Biochemist: The binder covers a patch of loops, strands and a short stretch of helix on the sugar fermentation stimulation protein homolog.

The target sequence is: MLYRDIVQARFCRRLNRFVAQADLGNGPEPVHVKNTGRCAELLVPGCRAWLQDAGPGTTRKTRYDLIAVEKIRPGREPLLVNLDSAAPNAVAGEWLTAGGLGPLEELRPEYRLGGSRFDFFARRPGGQSVLVEVKGCTLEQDGLARFPDAPTLRGEKHVRELTELRAQGYECAVLFILQMEQMRRFTPNWDTHPSFGTALAKAQAAGVQVLALGCRVQPDQLEVAYTVPVDLTVPGSV

The starting minibinder, our initial template, is: FENDDEVAYVMLSYAEVKKKNPNADLDDVYKALMARKEVKEKGYKMTKEQVAEIFDMMNEESEDRRDDVVRQVTLEQEAKQ

Predicted structure:
């Protein structure tokens, strides 16, 4: 996916979950943060930031949307991170349409099944039903992509539902969209949400596909480019 | 908004009103917000224009992300009791 009208700024401070201040050269001004997570390791005063300009004629009170920042990493090169929470589903949809999971027909976003909502439904040419859940990942620790950055009961529920639906004959996948480059591996965040990691490992063992998708990341672009190894091993297991 | 609690109450009011009436508008959310016990007791003075900003940003979020953030905000407010 592409962003139009990207401009560079310096991140100043976050005022609340929706609004931050950034400086484009005329002092701090309000910008919309397109990620409701805390993002404390990313949103550091003085970091380089990229904003989407809604234009001078916009009726929006907040003219700019914060799209990406350079993560400051002591002793390492800065890492560009896209933090747009809407981007993972859009990028996943592009990848699925392009045949990333093999041939699919009838690709439908935001599919309802039995009171649950899944990010995508599709059908294989032979009639096999496919359910896909998408998660965005912005958490990097020493070249490892980790999910989640905060406890996610809905994320765990969706994983358990996919395990049940797999047993009913659905093809099921969980896609982790890595919104930063150069990750060696994806692992669950066993420190933050151990039961999510356990649920994900059980889903994989039951035949749910668990994929980590590395992206090409630029200030104005996010696109799936490669797969990243997934390690669901419980820490300290033998 | 200078107070993260004010934004939290706007988000909670948005979610509560939309759950009862998916077609609820800004006026419905603002009325519910200003009627909250917590808002009255704290003396928060939020303008309808300030609430409109959060209302519009919440409308731009997906349903799942709205649910996740509202849940997180609920837990954070409960922890302050």
């Amino acid at each position: 996916m592409l962003y139009r009208d990207i401009v560079q700024a310096r991140f100043c401070r976050r005022l609340n979950r929706f609004v931050a201040q950034a400086d484009l050269g005329n002092g701090p001004e309000p910008v919309h943060v397109k990620n409701t997570g805390r993002c404390a390791e990313l949103l550091v005063p003085g970091c380089r930031a990229w904003l989407q300009d809604a234009g001078p004629g916009t009726t929006r009170k907040t003219r700019y949307d914060l799209i990406a920042v350079e993560k400051i990493r002591p002793g390492r090169e800065p890492l560009l991170v896209n933090l747009d929470s809407a981007a993972p589903n859009a990028v996943a949809g592009e990848w699925l349409t392009a045949g990333g999971l093999g041939p699919l027909e009838e690709l439908r976003p935001e599919y309802r099944l039995g009171g649950s909502r899944f990010d995508f439904f599709a059908r294989r040419p032979g009639g096999q039903s496919v359910l896909v859940e998408v998660k965005g990942c912005t958490l990097e620790q020493d070249g490892l992509a980790r999910f989640p950055d905060a406890p996610t009961l809905r994320g765990e529920k969706h994983v358990r539902e996919l395990t049940e639906l797999r047993a009913q004959g659905y093809e099921c996948a969980v896609l982790f969209i890595l919104q930063m480059e150069q990750m060696r591996r994806f692992t669950p965040n066993w420190d933050t949400h151990p039961s999510f990691g356990t649920a994900l490992a059980k889903a994989q063992a039951a035949g749910v596909q668990v994929l980590a998708l590395g992206c090409r990341v630029q200030p104005d672009q996010l696109e799936v480019a490669y797969t990243v190894p997934v390690d669901l091993t419980v820490p300290g297991s033998v | 908004f200078e107070n993260d609690d004010e934004v939290a109450y706007v988000m909670l009011s948005y979610a509560e009103v939309k759950k009862k009436n998916p077609n609820a508008d800004l006026d419905d959310v603002y009325k519910a917000l200003m009627a909250r016990k917590e808002v009255k007791e704290k003396g928060y003075k939020m303008t309808k224009e300030q609430v409109a900003e959060i209302f519009d940003m919440m409308n731009e979020e997906s349903e799942d992300r709205r649910d996740d953030v509202v849940r997180q905000v609920t837990l954070e407010q409960e922890a302050k009791q």

How are replacements judged?

Structural biologist: Each design is compared with the template, the best so far. All structures and binding effects come from computed models of the interface, not from measurements.

Biochemist: In the binder, Val7 rests against the target's Asn16 and Phe18, and Arg71 against its Leu153. What do Val7His and Arg71Tyr do together?

Structural biologist: Predicted binding is about the same, so the template stays. His7 keeps Asn16 but loses Phe18, while Tyr71 spreads over target Pro151, Thr152 and Leu153. Gains and losses may cancel.

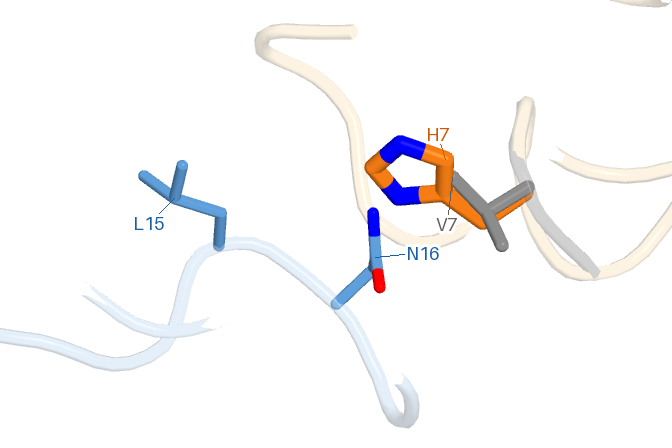
Val7His beside target Leu15 and Asn16, with the old side chain gray, the new one orange and target residues blue. Only one of the repeated predictions is pictured each time, with dashes for its possible hydrogen bonds; some don't hold up in repeat predictions, and the text doesn't count them.

Biochemist: Binder Met57, in helix 4, lies against target Phe18 and His32. What about Met57Tyr?

Structural biologist: It is strongly disfavored by the calculation. No reliable bound arrangement emerges, but a rigid ring may not fit where flexible methionine does.

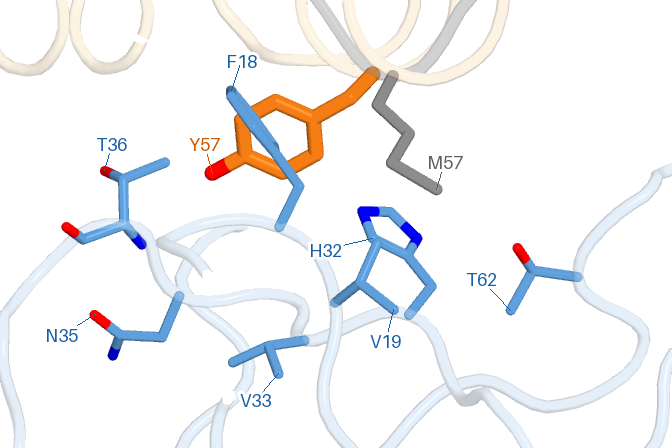
Met57Tyr overlaid on the template's pose, with target Phe18, His32 and Thr62 among the residues shown.

Biochemist: And Asp67Trp? That aspartate in helix 5 forms a salt bridge with target Arg154.

Structural biologist: The design is a poorer predicted binder, and its placement is uncertain. Tryptophan cannot supply the charge pairing, which is a plausible cause.

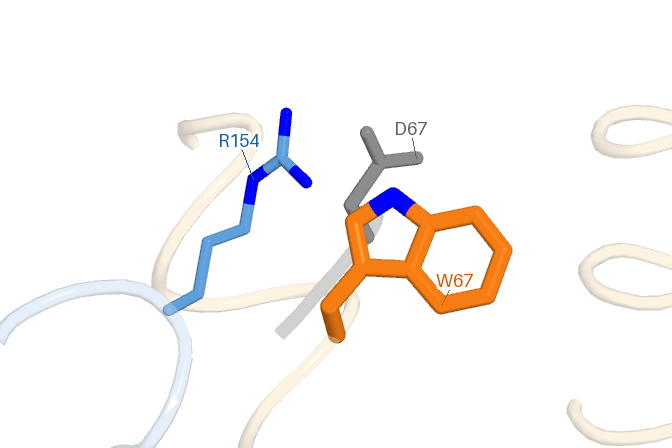
Asp67Trp with target Arg154.

Biochemist: Binder Asp4, in helix 1, only grazes target Asn16 and Arg17. How does Asp4Tyr fare?

Structural biologist: It is expected to reduce affinity. The model cannot place this design reliably, and the slight original contacts don't explain the loss.

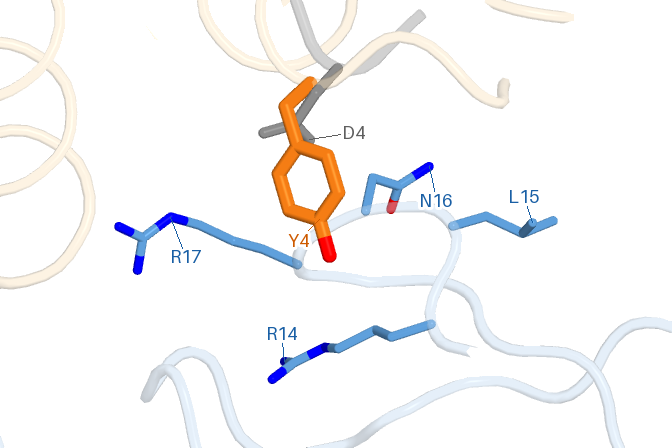
Asp4Tyr with target Arg14, Leu15, Asn16 and Arg17.

Biochemist: What of Ile54Met, where the helix 4 isoleucine touches target Phe18?

Structural biologist: The calculation is indifferent, so Ile54 stays. Methionine also meets Phe18, suggesting that either nonpolar side chain can cover this part of the ring.

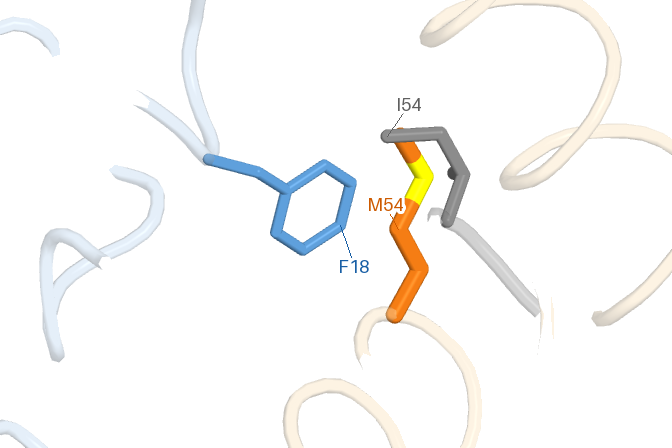
Ile54Met with target Phe18.

Biochemist: Binder Glu53 lies against target Lys61, and binder Arg71 against target Leu153. What happens with Glu53Ile plus Arg71Glu?

Structural biologist: This design is predicted to bind better and becomes the template. Ile53 still touches Lys61. Glu71 nestles against target Leu153 and Arg154 and hydrogen bonds to their backbone. A carboxylate can accept bonds from backbone amides and should suit this positive neighborhood, though the gain cannot be assigned to either replacement alone.

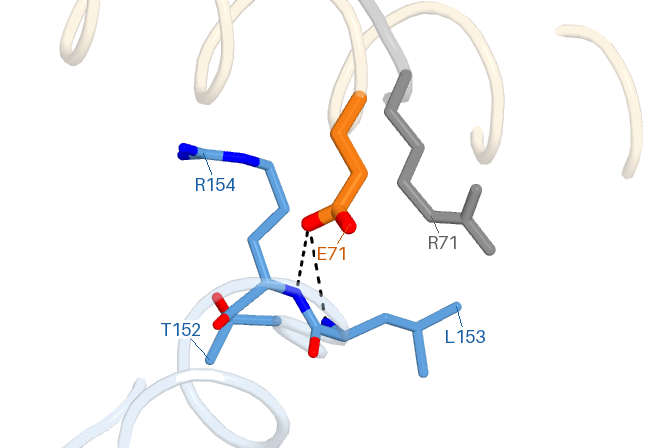
Arg71Glu with target Thr152, Leu153 and Arg154.

Biochemist: Glu76, in the binder's helix 5, pairs with target Arg17. What does Glu76Lys do?

Structural biologist: The reversal is computed to be unfavorable. Lysine puts a positive charge near Arg17, probably turning attraction into repulsion.

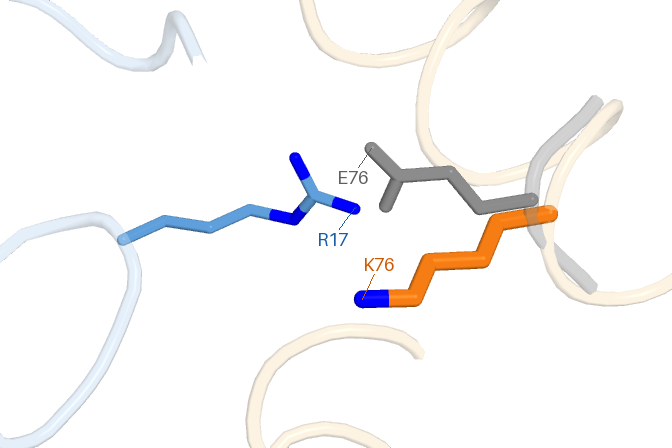
Glu76Lys with target Arg17.

Biochemist: And Arg65Asp, in the same helix? The arginine hydrogen bonds to target Thr36 and touches Ser85.

Structural biologist: Expected affinity hardly moves, and the template keeps Arg65. Aspartate bonds to Ser85 instead, so one polar contact seems to stand in for another.

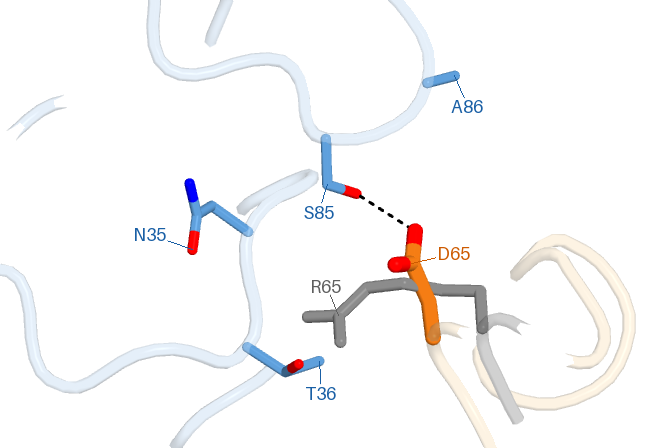
Arg65Asp with target Asn35, Thr36, Ser85 and Ala86.

Biochemist: Binder Glu71 holds the backbone of target Leu153 and Arg154. How about Glu71Leu?

Structural biologist: That design is predicted to bind far worse, with no dependable pose. Leucine's side chain cannot accept hydrogen bonds, which suggests that nonpolar contact is no substitute for them here.

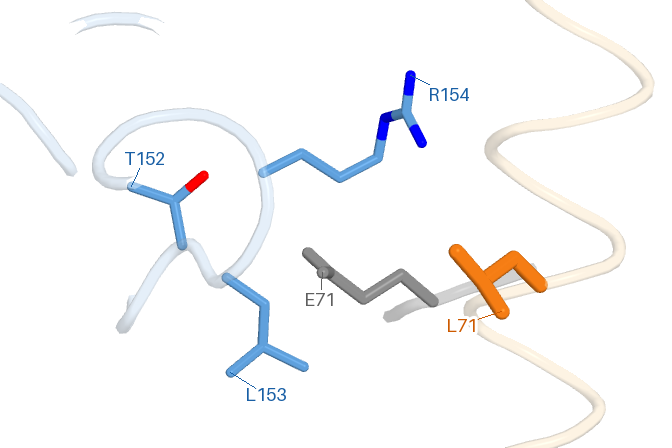
Glu71Leu with target Thr152, Leu153 and Arg154.

Biochemist: Binder Val69 leans on target Thr36. What comes of Val69Pro?

Structural biologist: A large drop in affinity is expected, and the binder's position is unresolved. Proline lacks the amide hydrogen that a helix needs, so it may distort helix 5, which carries many of the contacts.

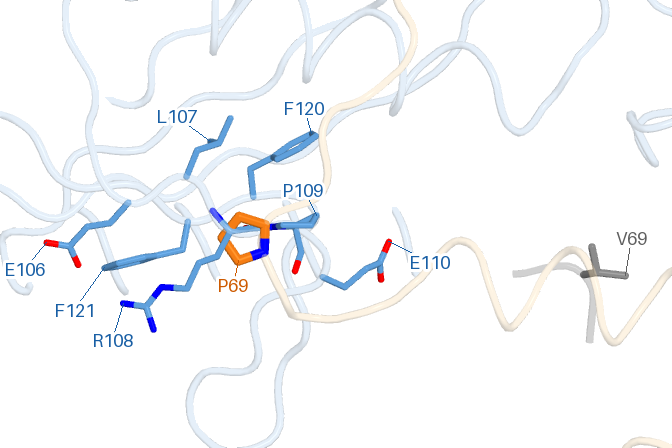
Val69Pro overlaid on the template's pose, with target Glu106 through Glu110, Phe120 and Phe121.

Biochemist: Glu61, in a binder loop, has no consistent partner in this template. What about Glu61Met?

Structural biologist: It is favored by the calculation and joins the template. Met61 reaches target Phe18, likely extending the nonpolar cover that other binder residues give that ring.

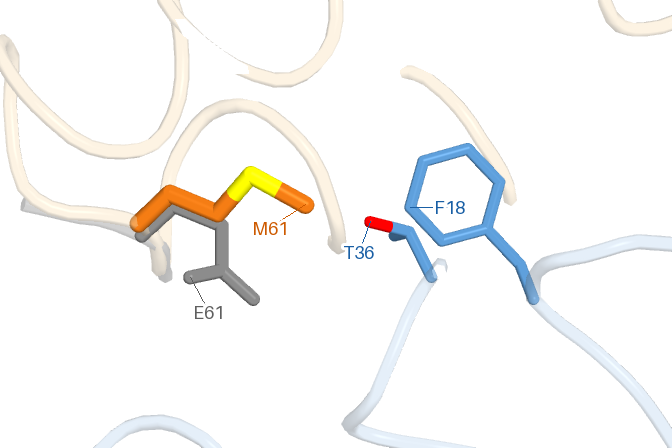
Glu61Met with target Phe18 and Thr36.

Biochemist: Glu71Asp shortens the side chain that bonds to the backbone of target Leu153 and Arg154. What is the result?

Structural biologist: A poorer predicted binder. Asp71 forms a salt bridge with Arg154 but loses the backbone bonds, while binder Asp64 and Asp67 lose their own bridges to that arginine. Glutamate's reach appears to matter, beyond its charge.

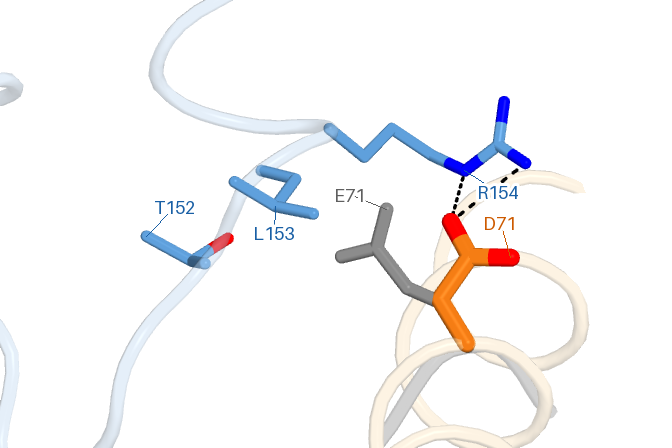
Glu71Asp with target Thr152, Leu153 and Arg154.

Biochemist: And Asp67Glu, which lengthens an acid paired with target Arg154?

Structural biologist: It is computed to be neutral, so Asp67 remains. Glutamate bridges to both Arg154 and Arg117 of the target without clear benefit. Given the tryptophan result, this position seems to prefer an acid of either length.

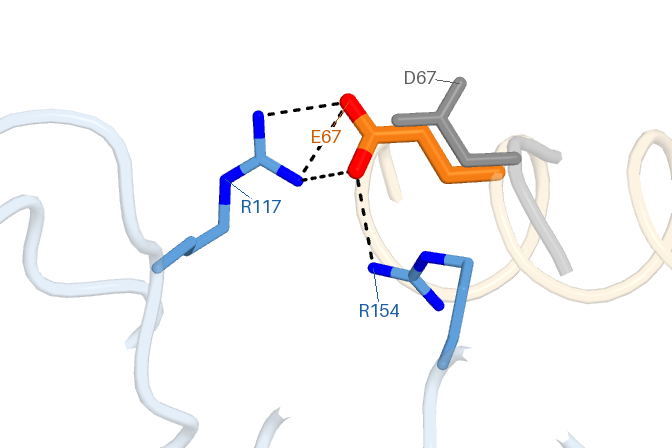
Asp67Glu with target Arg117 and Arg154.

Biochemist: Binder Glu63 pairs with target Arg112 and Arg117, while Glu71 has its backbone bonds. How do Glu63Met and Glu71His fare together?

Structural biologist: They are heavily disfavored by the calculation, and no trustworthy complex results. Removing two acids that face an arginine-rich surface probably costs both sets of interactions, but their shares cannot be separated.

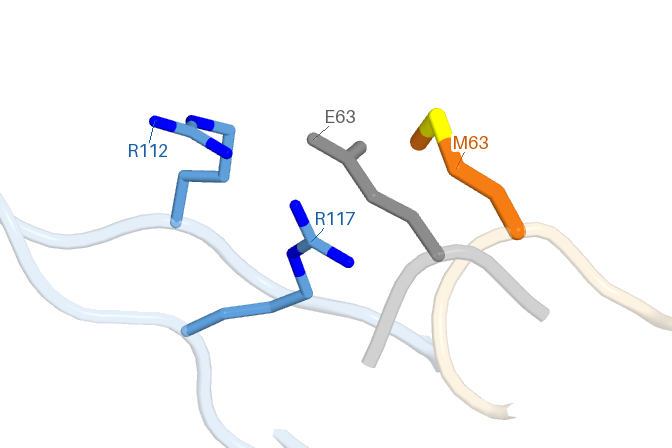
Glu63Met with target Arg112 and Arg117.

Biochemist: Near the binder's N terminus, Glu2 forms a salt bridge with target Arg13 and touches Leu15. What does Glu2Leu do?

Structural biologist: It is expected to enhance affinity and is carried forward. Leu2 bonds through its backbone to target Asn16. Neighboring Phe1 gives up its own backbone bond to Asn16 and settles on target Leu15 and Pro30. The benefit may come from this rearrangement more than from leucine's side chain.

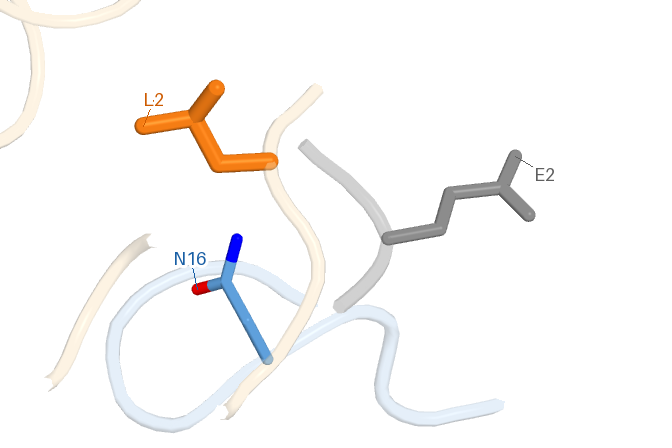
Glu2Leu with target Asn16, the earlier binder overlaid on the new pose.

Biochemist: Binder Phe1 now covers target Leu15, Val19 and Pro30, and binder Ala52 just brushes target Lys61. What about Phe1Met with Ala52Asp?

Structural biologist: Predicted affinity is essentially unchanged, so neither is kept. Met1 retains Leu15 and Val19 but not Pro30, while Asp52 forms a salt bridge with Lys61. The new charge pair may offset the lost packing.

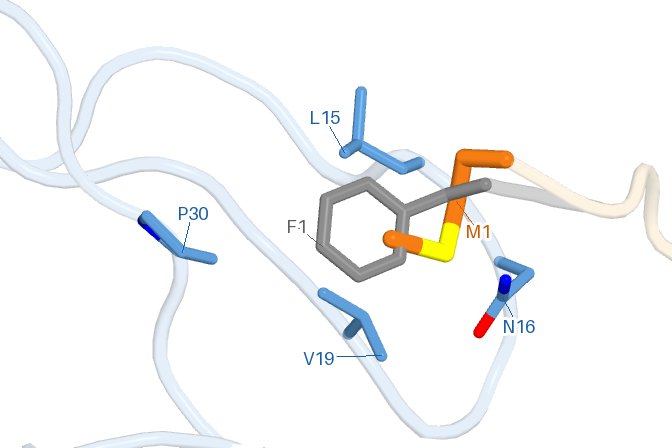
Phe1Met with target Leu15, Asn16, Val19 and Pro30.

Biochemist: Which design is best overall?

Structural biologist: The one carrying Glu2Leu, Glu53Ile, Glu61Met and Arg71Glu. It is predicted to bind far better than the start, and its interface is modelled with confidence.

Its sequence is: FLNDDEVAYVMLSYAEVKKKNPNADLDDVYKALMARKEVKEKGYKMTKEQVAIIFDMMNEMSEDRRDDVVEQVTLEQEAKQ

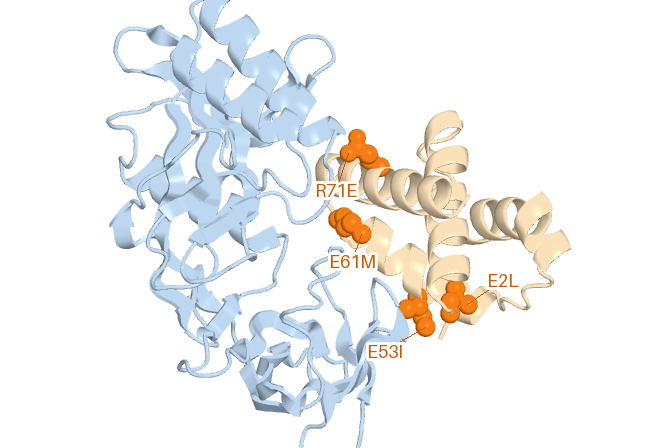
The whole final complex, with the target pale blue, the binder pale orange and side chains that differ from the start as orange spheres.

Biochemist: So what does this target want from a binder?

Structural biologist: The predictions favor nonpolar side chains around target Phe18, supplied by binder Val7, Met11, Ile54, Met57, Met58 and Met61, with methionine equally acceptable at 54. A nonpolar residue at binder position 1 covers target Leu15 and Val19.

They also favor acids facing the target's arginines. Binder Glu63, Asp64, Asp67 and Asp68 meet the cluster of target Arg112, Arg117 and Arg154, and binder Glu76 meets target Arg17. Either acid serves at binder position 67, but 71 does best with glutamate, which reaches the backbone of target Leu153 and Arg154.

On the binder, the predictions argue against shortening or removing that glutamate, a positive charge at 76, proline within helix 5, and bulky aromatic rings at 4, 57 or 67.